A binder for this site on the HTH arsR-type domain-containing protein has to cover exposed leucines and alanines while accommodating the charged arginine and glutamates beside them. The starting design, a 93-residue minibinder, faces this mixed surface with its second and third helices. The structures and binding effects described here may be plausible, but all are computed and none is measured.

Target sequence: MVALVHPAREQLRIEDVLEALANPIRLRIVHRLAAGEELTCGTTLPEVSKSTASHHWRVLREGGVLFQRRVGRTVLMSLRREDLDARFPGLLASVLAAVDSD

Starting binder: SEEDEVKEILKKFTQRAQEALKKAEEEAEEEPPEEREEAKKKYANIAKLIPLLLELIEEYVEENGPSIEEIKRMLRKAFRFLKLLLRRIRKKR

Predicted complex (target, then binder):
């Protein structure tokens, strides 16, 4: 079982966030999380293998874009809206607007 | 000077990003009218994102004093991200 390690708000770097967002699969994950608030790992990206999906949310988590928390045996995922808005005002909203119609 | 070099690098990023956006907008003008209006909204959002990314990178530069190479790396990541967004609009995914 892999520990859920997240960078602190103060450790977020713009280049890490951009790197995490710069992939079509990860943009799809972000778009779906924006619509649903919190989603399970299994419902967020069912069209790819579990190992591929695990890679992508790990990149998003370590880059500071998403937050994962355990509730019982379930892992829920959400966007780190408050942290991203505090450190990079306007960024998440602009990204979501650019991908929203997809 | 080093400060002048940073200004030139940031100016070049802005010019390249704006050129990529303009090219994408020109290619979208060949689509049916109903698709043009939807694409226009998305291009406008990307147009706002370019100066926002520049501002966020400039704030980082001012707070942390990164090397020229680090600044170039950050801008390459920003440009790659912008190109990805532009490709999504054209593909209508």
């Amino acid at each position: 079982m892999v520990a859920l390690v997240h960078p602190a708000r103060e450790q977020l770097r713009i280049e890490d966030v951009l790197e995490a967002l710069a992939n079509p699969i990860r943009l799809r994950i972000v778009h779906r999380l924006a619509a649903g608030e919190e989603l399970t790992c299994g419902t967020t990206l069912p069209e790819v293998s579990k190992s591929t999906a695990s890679h992508h949310w790990r990149v998003l988590r370590e880059g500071g874009v998403l937050f994962q928390r355990r509730v019982g045996r379930t892992v829920l995922m959400s966007l780190r809206r408050e942290d991203l808005d505090a450190r990079f005002p306007g960024l998440l909203a602009s990204v979501l607007a650019a991908v929203d119609s997809d | 000077s080093e400060e002048d070099e940073v200004k030139e690098i940031l100016k070049k990023f802005t010019q390249r990003a704006q050129e990529a956006l303009k090219k994408a907008e020109e290619e979208a003008e060949e689509e049916p009218p109903e698709e043009r209006e939807e694409a226009k909204k998305k291009y406008a959002n990307i147009a706002k994102l370019i100066p926002l990314l520049l501002e966020l990178i400039e704030e980082y530069v001012e707070e942390n004093g990164p090397s020229i190479e680090e600044i170039k790396r950050m801008l390459r990541k920003a440009f790659r991200f912008l190109k990805l967004l532009l490709r999504r609009i054209r593909k209508k995914r």

Each candidate is compared with the parent sequence, the best design so far. Swaps are always in the binder.

The first candidate, M74V+K77I, changes a methionine resting on the target's Glu15 and a lysine lying across Glu15 and Glu19. Predicted affinity holds steady, and the parent sequence stays. Val74 still meets Glu15, while Ile77 shifts toward the target's Leu18, apparently an even trade.

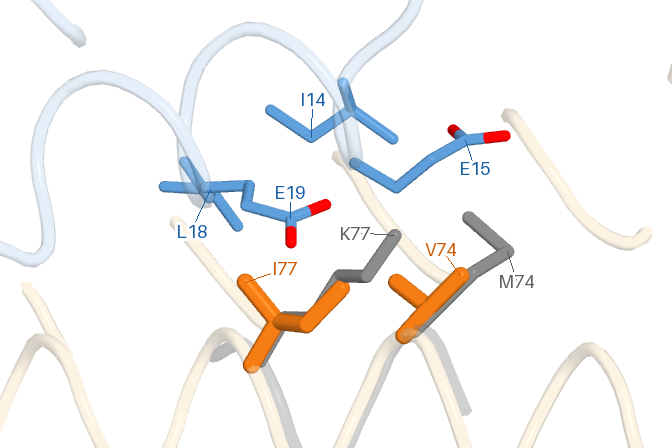
M74V+K77I near target Glu15, Leu18 and Glu19, with old side chains gray, new ones orange and target residues blue. Dashes in these pictures mark polar contacts in a single prediction; the text follows the consensus of the predictions, so the two can differ.

In R73E+L85T, the arginine pairs with target Glu15 despite nearby Arg13, and the leucine grazes target Leu27, Ala98 and Val99. The modelled interface deteriorates. Glu73 finds no steady partner and Thr85 reaches only Val99, so the lost salt bridge, the reduced nonpolar cover or both may be responsible.

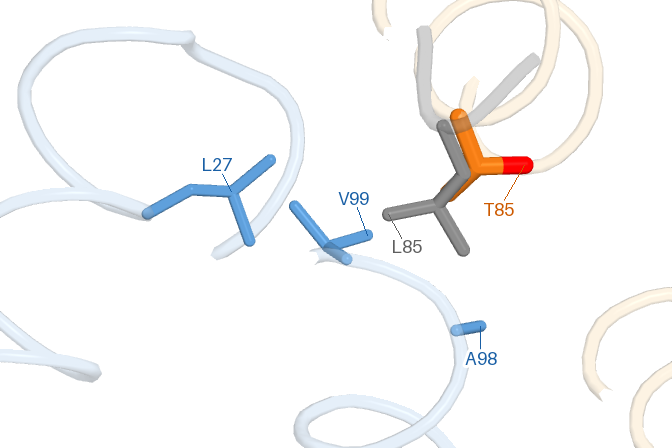
L85T beside target Leu27, Ala98 and Val99.

F81I+R88L replaces a ring covering target Leu18, Leu21, Ala22 and Val95, plus an arginine that touches Val99 and pairs with Asp102. Predicted affinity falls sharply. Ile81 loses Val95, Leu88 cannot form the salt bridge, and the binder's Leu53 leaves Leu18. New contacts appear elsewhere, however, and the size of the drop is hard to explain.

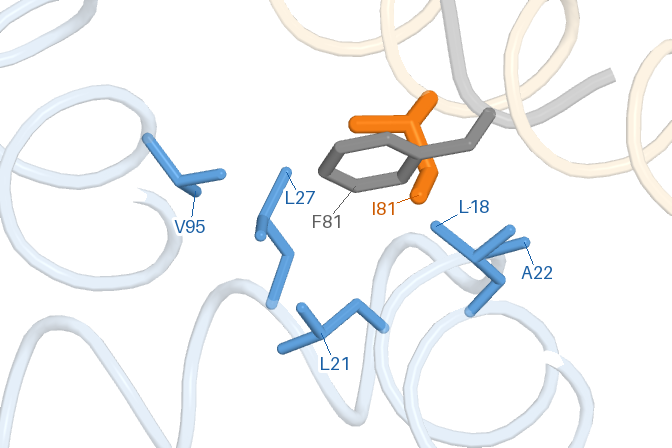
F81I among target Leu18, Leu21, Ala22, Leu27 and Val95.

L84I+R88Q alters that same arginine and a leucine lying over target Ala22, Asn23, Pro24 and Leu27. The modelled interface improves, making this the parent sequence. Ile84 keeps Ala22 and Asn23, while Gln88 moves onto Pro24 and Leu27. The pair may fit this corner better together, and the Asp102 salt bridge appears dispensable.

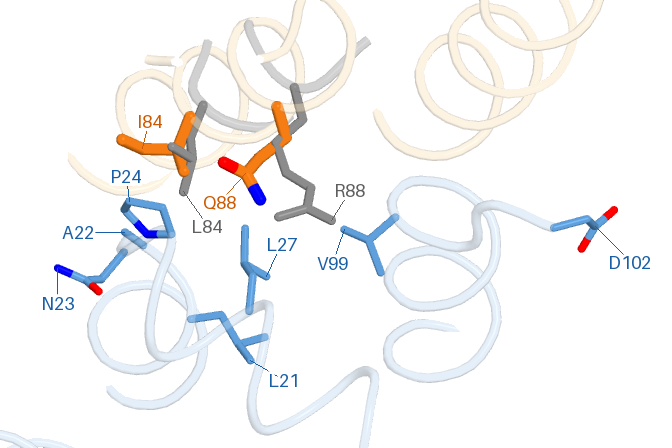
L84I+R88Q with target Ala22, Asn23, Pro24, Leu27, Val99 and Asp102.

L49S+K91T changes a leucine brushing target Leu91 and Ser94, and a loop lysine with no steady contact. A large fall in predicted affinity follows. Ser49 hydrogen-bonds to Ser94, while Thr91 remains unengaged. Probably the new bond is poor compensation for removing nonpolar bulk, since serine can bond to water just as readily.

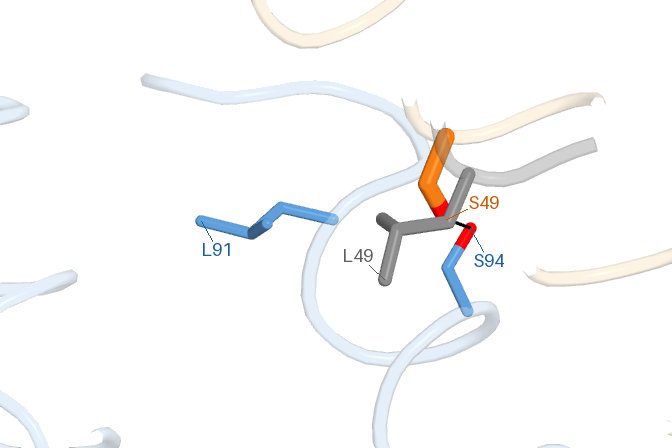
L49S beside target Leu91 and Ser94.

The leucines replaced in L53Y+L85D sit against target Leu18 and Leu27, respectively. The modelled interface deteriorates severely. No reliable binding arrangement emerges, so new contacts cannot be assigned. Burying aspartate's charge against hydrocarbon is generally costly, and tyrosine may be too bulky, but either could be the cause.

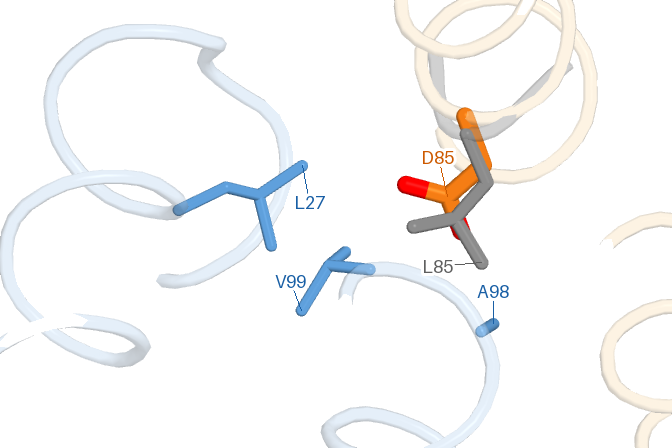
L85D, laid onto the earlier design's pose, beside target Leu27, Ala98 and Val99.

E38I+K42R involves a glutamate near the like-charged target Asp102 and a lysine skimming Ala98 through Ser101. There is no appreciable change in predicted affinity. Ile38 grazes Ser101, and Arg42 lies against it while hydrogen-bonding to the Val99 backbone. Solvent exposure may make these contacts worth little.

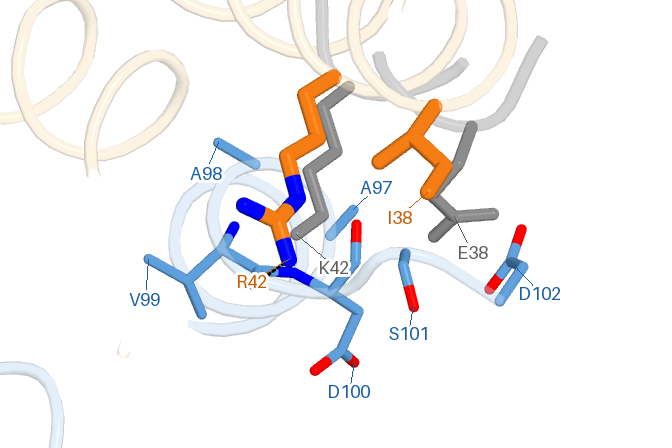
E38I+K42R along target Ala97 through Asp102.

Neither residue changed in E29K+Y60W has a steady target contact in the parent sequence. Predicted affinity falls. Lys29 makes none either, and Trp60 settles on target Ile14, but the binder's Lys77 loses its salt bridge to Glu19 and its Asn45 leaves Ala98. The larger ring may shift the binder, although the distant charge reversal could also matter.

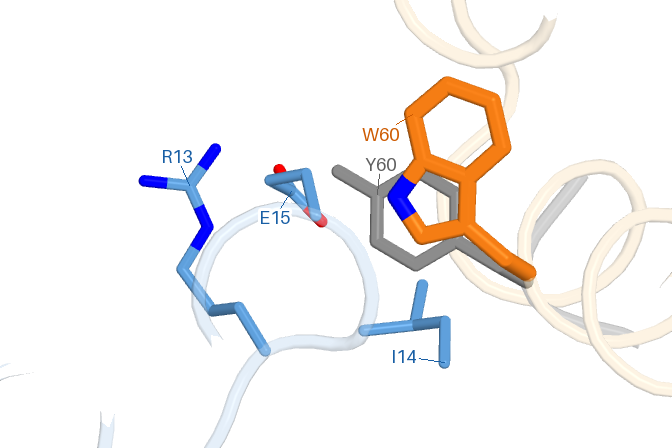
Y60W near target Arg13, Ile14 and Glu15.

E38L+N45A removes the glutamate near target Asp102 and an asparagine that touches Ala97 and Ala98, bonding to the former's backbone. The modelled interface is essentially unchanged. Leu38 only brushes Asp100, and Ala45 still meets both alanines, suggesting that the asparagine's hydrogen bond is optional.

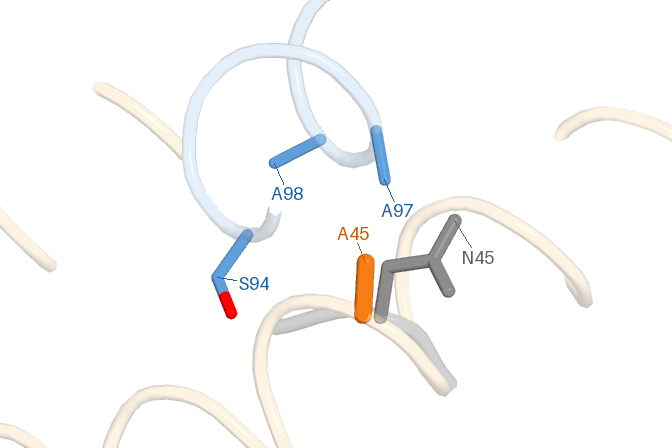
N45A beside target Ser94, Ala97 and Ala98.

M74T+F81L shortens the methionine on target Glu15 and replaces the ring over Leu18, Leu21, Ala22 and Val95. Predicted affinity rises, and both swaps enter the parent sequence. Thr74 keeps Glu15, and Leu81 touches Leu21, Ala22 and Leu27. The binder's Leu49 now reaches Val95 and its Tyr60 meets Ile14. Smaller side chains may let the helices seat better, though neither swap can be credited alone.

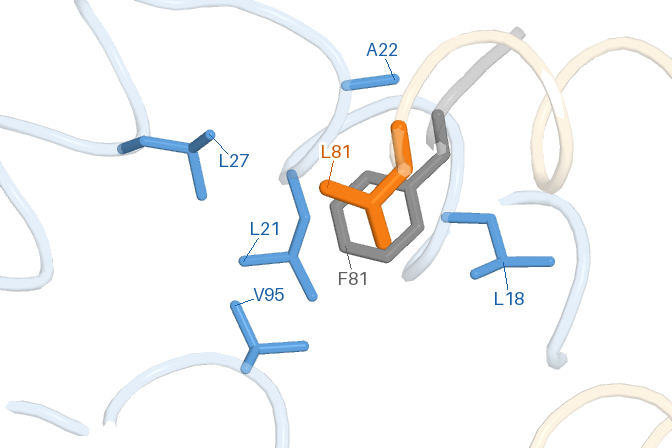
F81L among target Leu18, Leu21, Ala22, Leu27 and Val95.

A78L+R80Y enlarges an alanine just within reach of target Leu18 and replaces an arginine that pairs with Glu19 and bonds to the Ala22 backbone. The modelled interface deteriorates markedly. Leu78 presses on Leu18, while Tyr80 rests on Ala22 with neither polar link. Crowding at 78 and the lost links at 80 are both plausible causes.

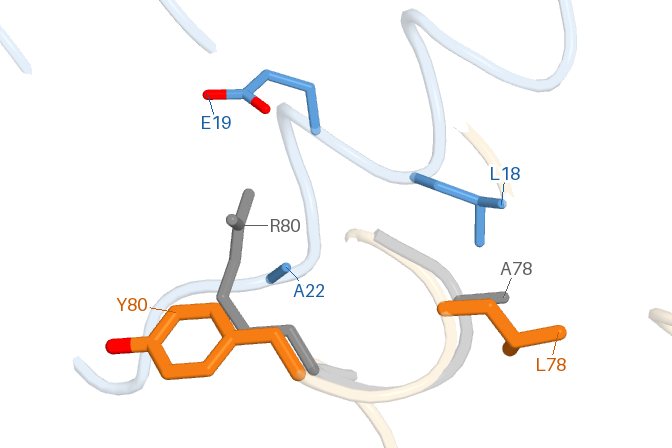
A78L+R80Y facing target Leu18, Glu19 and Ala22.

A78I+L81F changes the same alanine by target Leu18 and the leucine touching Leu21, Ala22 and Leu27. Predicted affinity falls steeply. Ile78 and Phe81 both contact Leu18, and the binder's Arg73 loses its salt bridge to Glu15. Added bulk may wedge the third helix away, which would fit both enlargements at 78, though neither is tested alone.

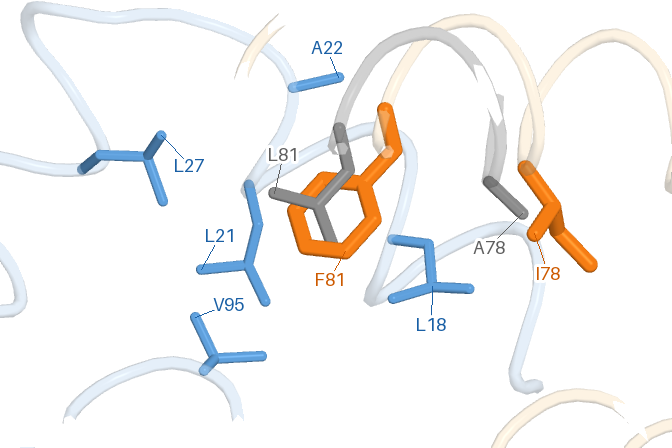
A78I+L81F with target Leu18, Leu21, Ala22, Leu27 and Val95.

T74S+I84A trims the threonine on target Glu15 and the isoleucine spanning Ala22, Asn23 and Pro24. Here the modelled interface deteriorates. Ser74 makes only glancing contacts, Ala84 retains just Asn23, and the binder's Arg80 parts from Glu19. These side chains are probably too small to fill their spaces.

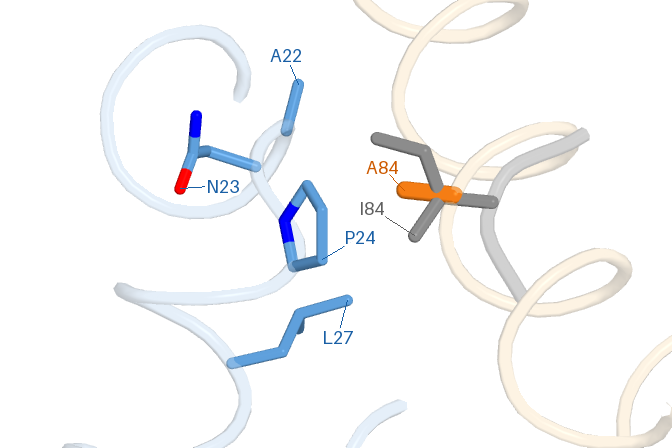
I84A over target Ala22, Asn23, Pro24 and Leu27.

In L56S+T74N, the leucine nestles among target Ile14, Phe88 and Leu91, and the threonine rests on Glu15. The result is a fall in predicted affinity. Ser56 keeps only Ile14, while Asn74 adds a hydrogen bond to the Glu15 backbone. Uncovering the hydrophobic cluster likely costs more than that bond returns.

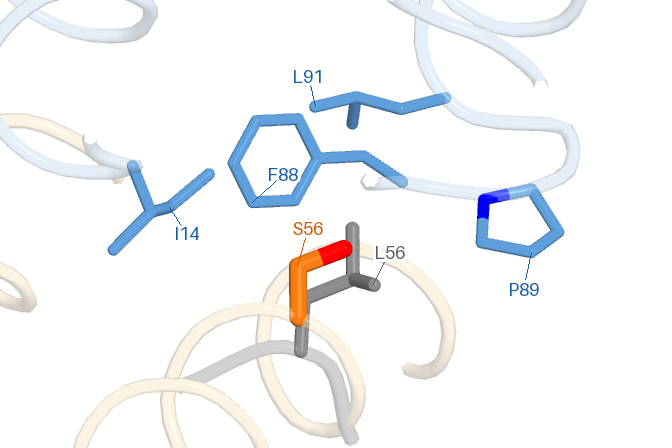
L56S beside target Ile14, Phe88, Pro89 and Leu91.

N45M+K77Y replaces the asparagine on target Ala97 and Ala98 and a lysine now salt-bridged to Glu15 and Glu19. Predicted affinity stays level. Met45 keeps both alanines, and Tyr77 lies across Glu15, Leu18 and Glu19. Broader packing may offset the lost charge pairs, which include the one from the binder's Arg80.

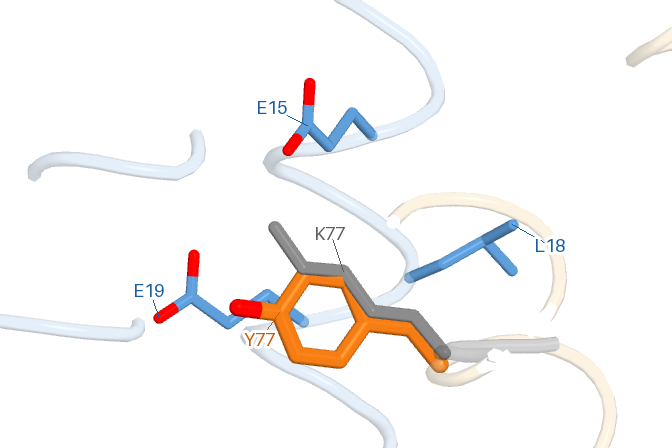
K77Y against target Glu15, Leu18 and Glu19.

N45M+L81V combines that asparagine swap, by target Ala97 and Ala98, with shortening the leucine on Leu21, Ala22 and Leu27. The modelled interface is no better or worse. Met45 again meets both alanines. Val81 gives up Leu27, but the binder's Ile84 picks it up, perhaps compensating. Since valine is tolerated, branching near the backbone cannot by itself explain the earlier result with Ile81.

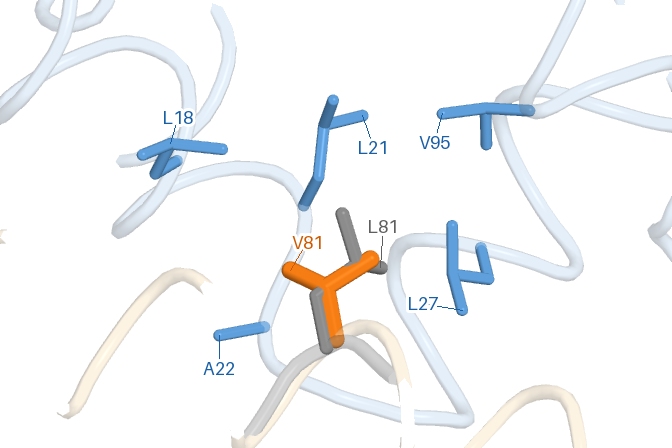
L81V among target Leu18, Leu21, Ala22, Leu27 and Val95.

Y60F+Q88N changes a tyrosine that now bonds to target Arg13 and touches Ile14, and a glutamine left skimming Pro24, Leu27, Val99 and Asp100. Predicted affinity scarcely moves. Phe60 keeps Ile14 and Asn88 has no steady partner, so the hydroxyl and the glutamine's light contacts seem to contribute little.

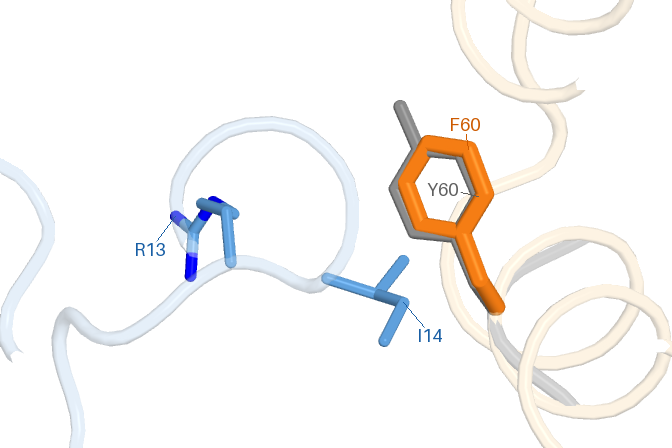
Y60F beside target Arg13 and Ile14.

The best design overall carries M74T+F81L+L84I+R88Q. Its interface is confidently modelled, and its predicted affinity is far above that of the start.

Final binder: SEEDEVKEILKKFTQRAQEALKKAEEEAEEEPPEEREEAKKKYANIAKLIPLLLELIEEYVEENGPSIEEIKRTLRKAFRLLKILLRQIRKKR

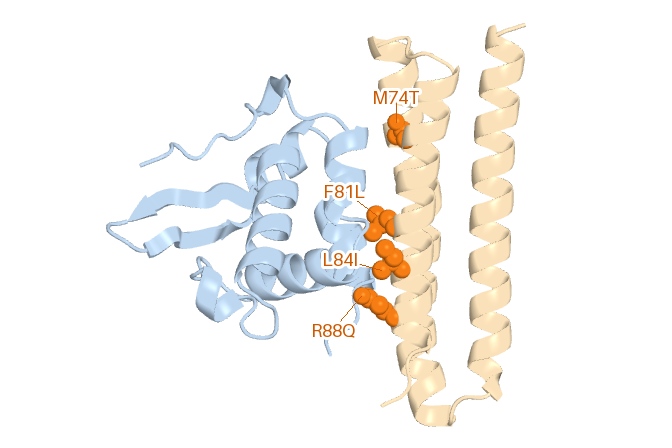
The whole final complex, with the target pale blue, the binder pale orange and side chains that differ from the start as orange spheres.

For this target, the predictions favor a nonpolar core of moderately sized side chains, though paired swaps leave individual contributions uncertain. On the binder's second helix, that means Leu49 against target Ser94 and Val95, and Leu56 against Ile14, Phe88 and Leu91. On the third, it means leucine or valine at 81 over target Leu21 and Ala22, isoleucine at 84 over Ala22 through Pro24, and leucine at 85 against Leu27, Ala98 and Val99.

Around that core, they favor keeping binder Arg73 and Arg80 opposite target Glu15 and Glu19, with threonine at 74, alanine at 78, tyrosine or phenylalanine at 60, and a neutral amide at 88. Binder positions 38, 42, 45 and 77 appear permissive. The predictions argue against polar replacements for the core leucines, extra bulk at 78, tryptophan at 60, shrinking 74 and 84 together, and giving up hydrophobic packing to gain a hydrogen bond.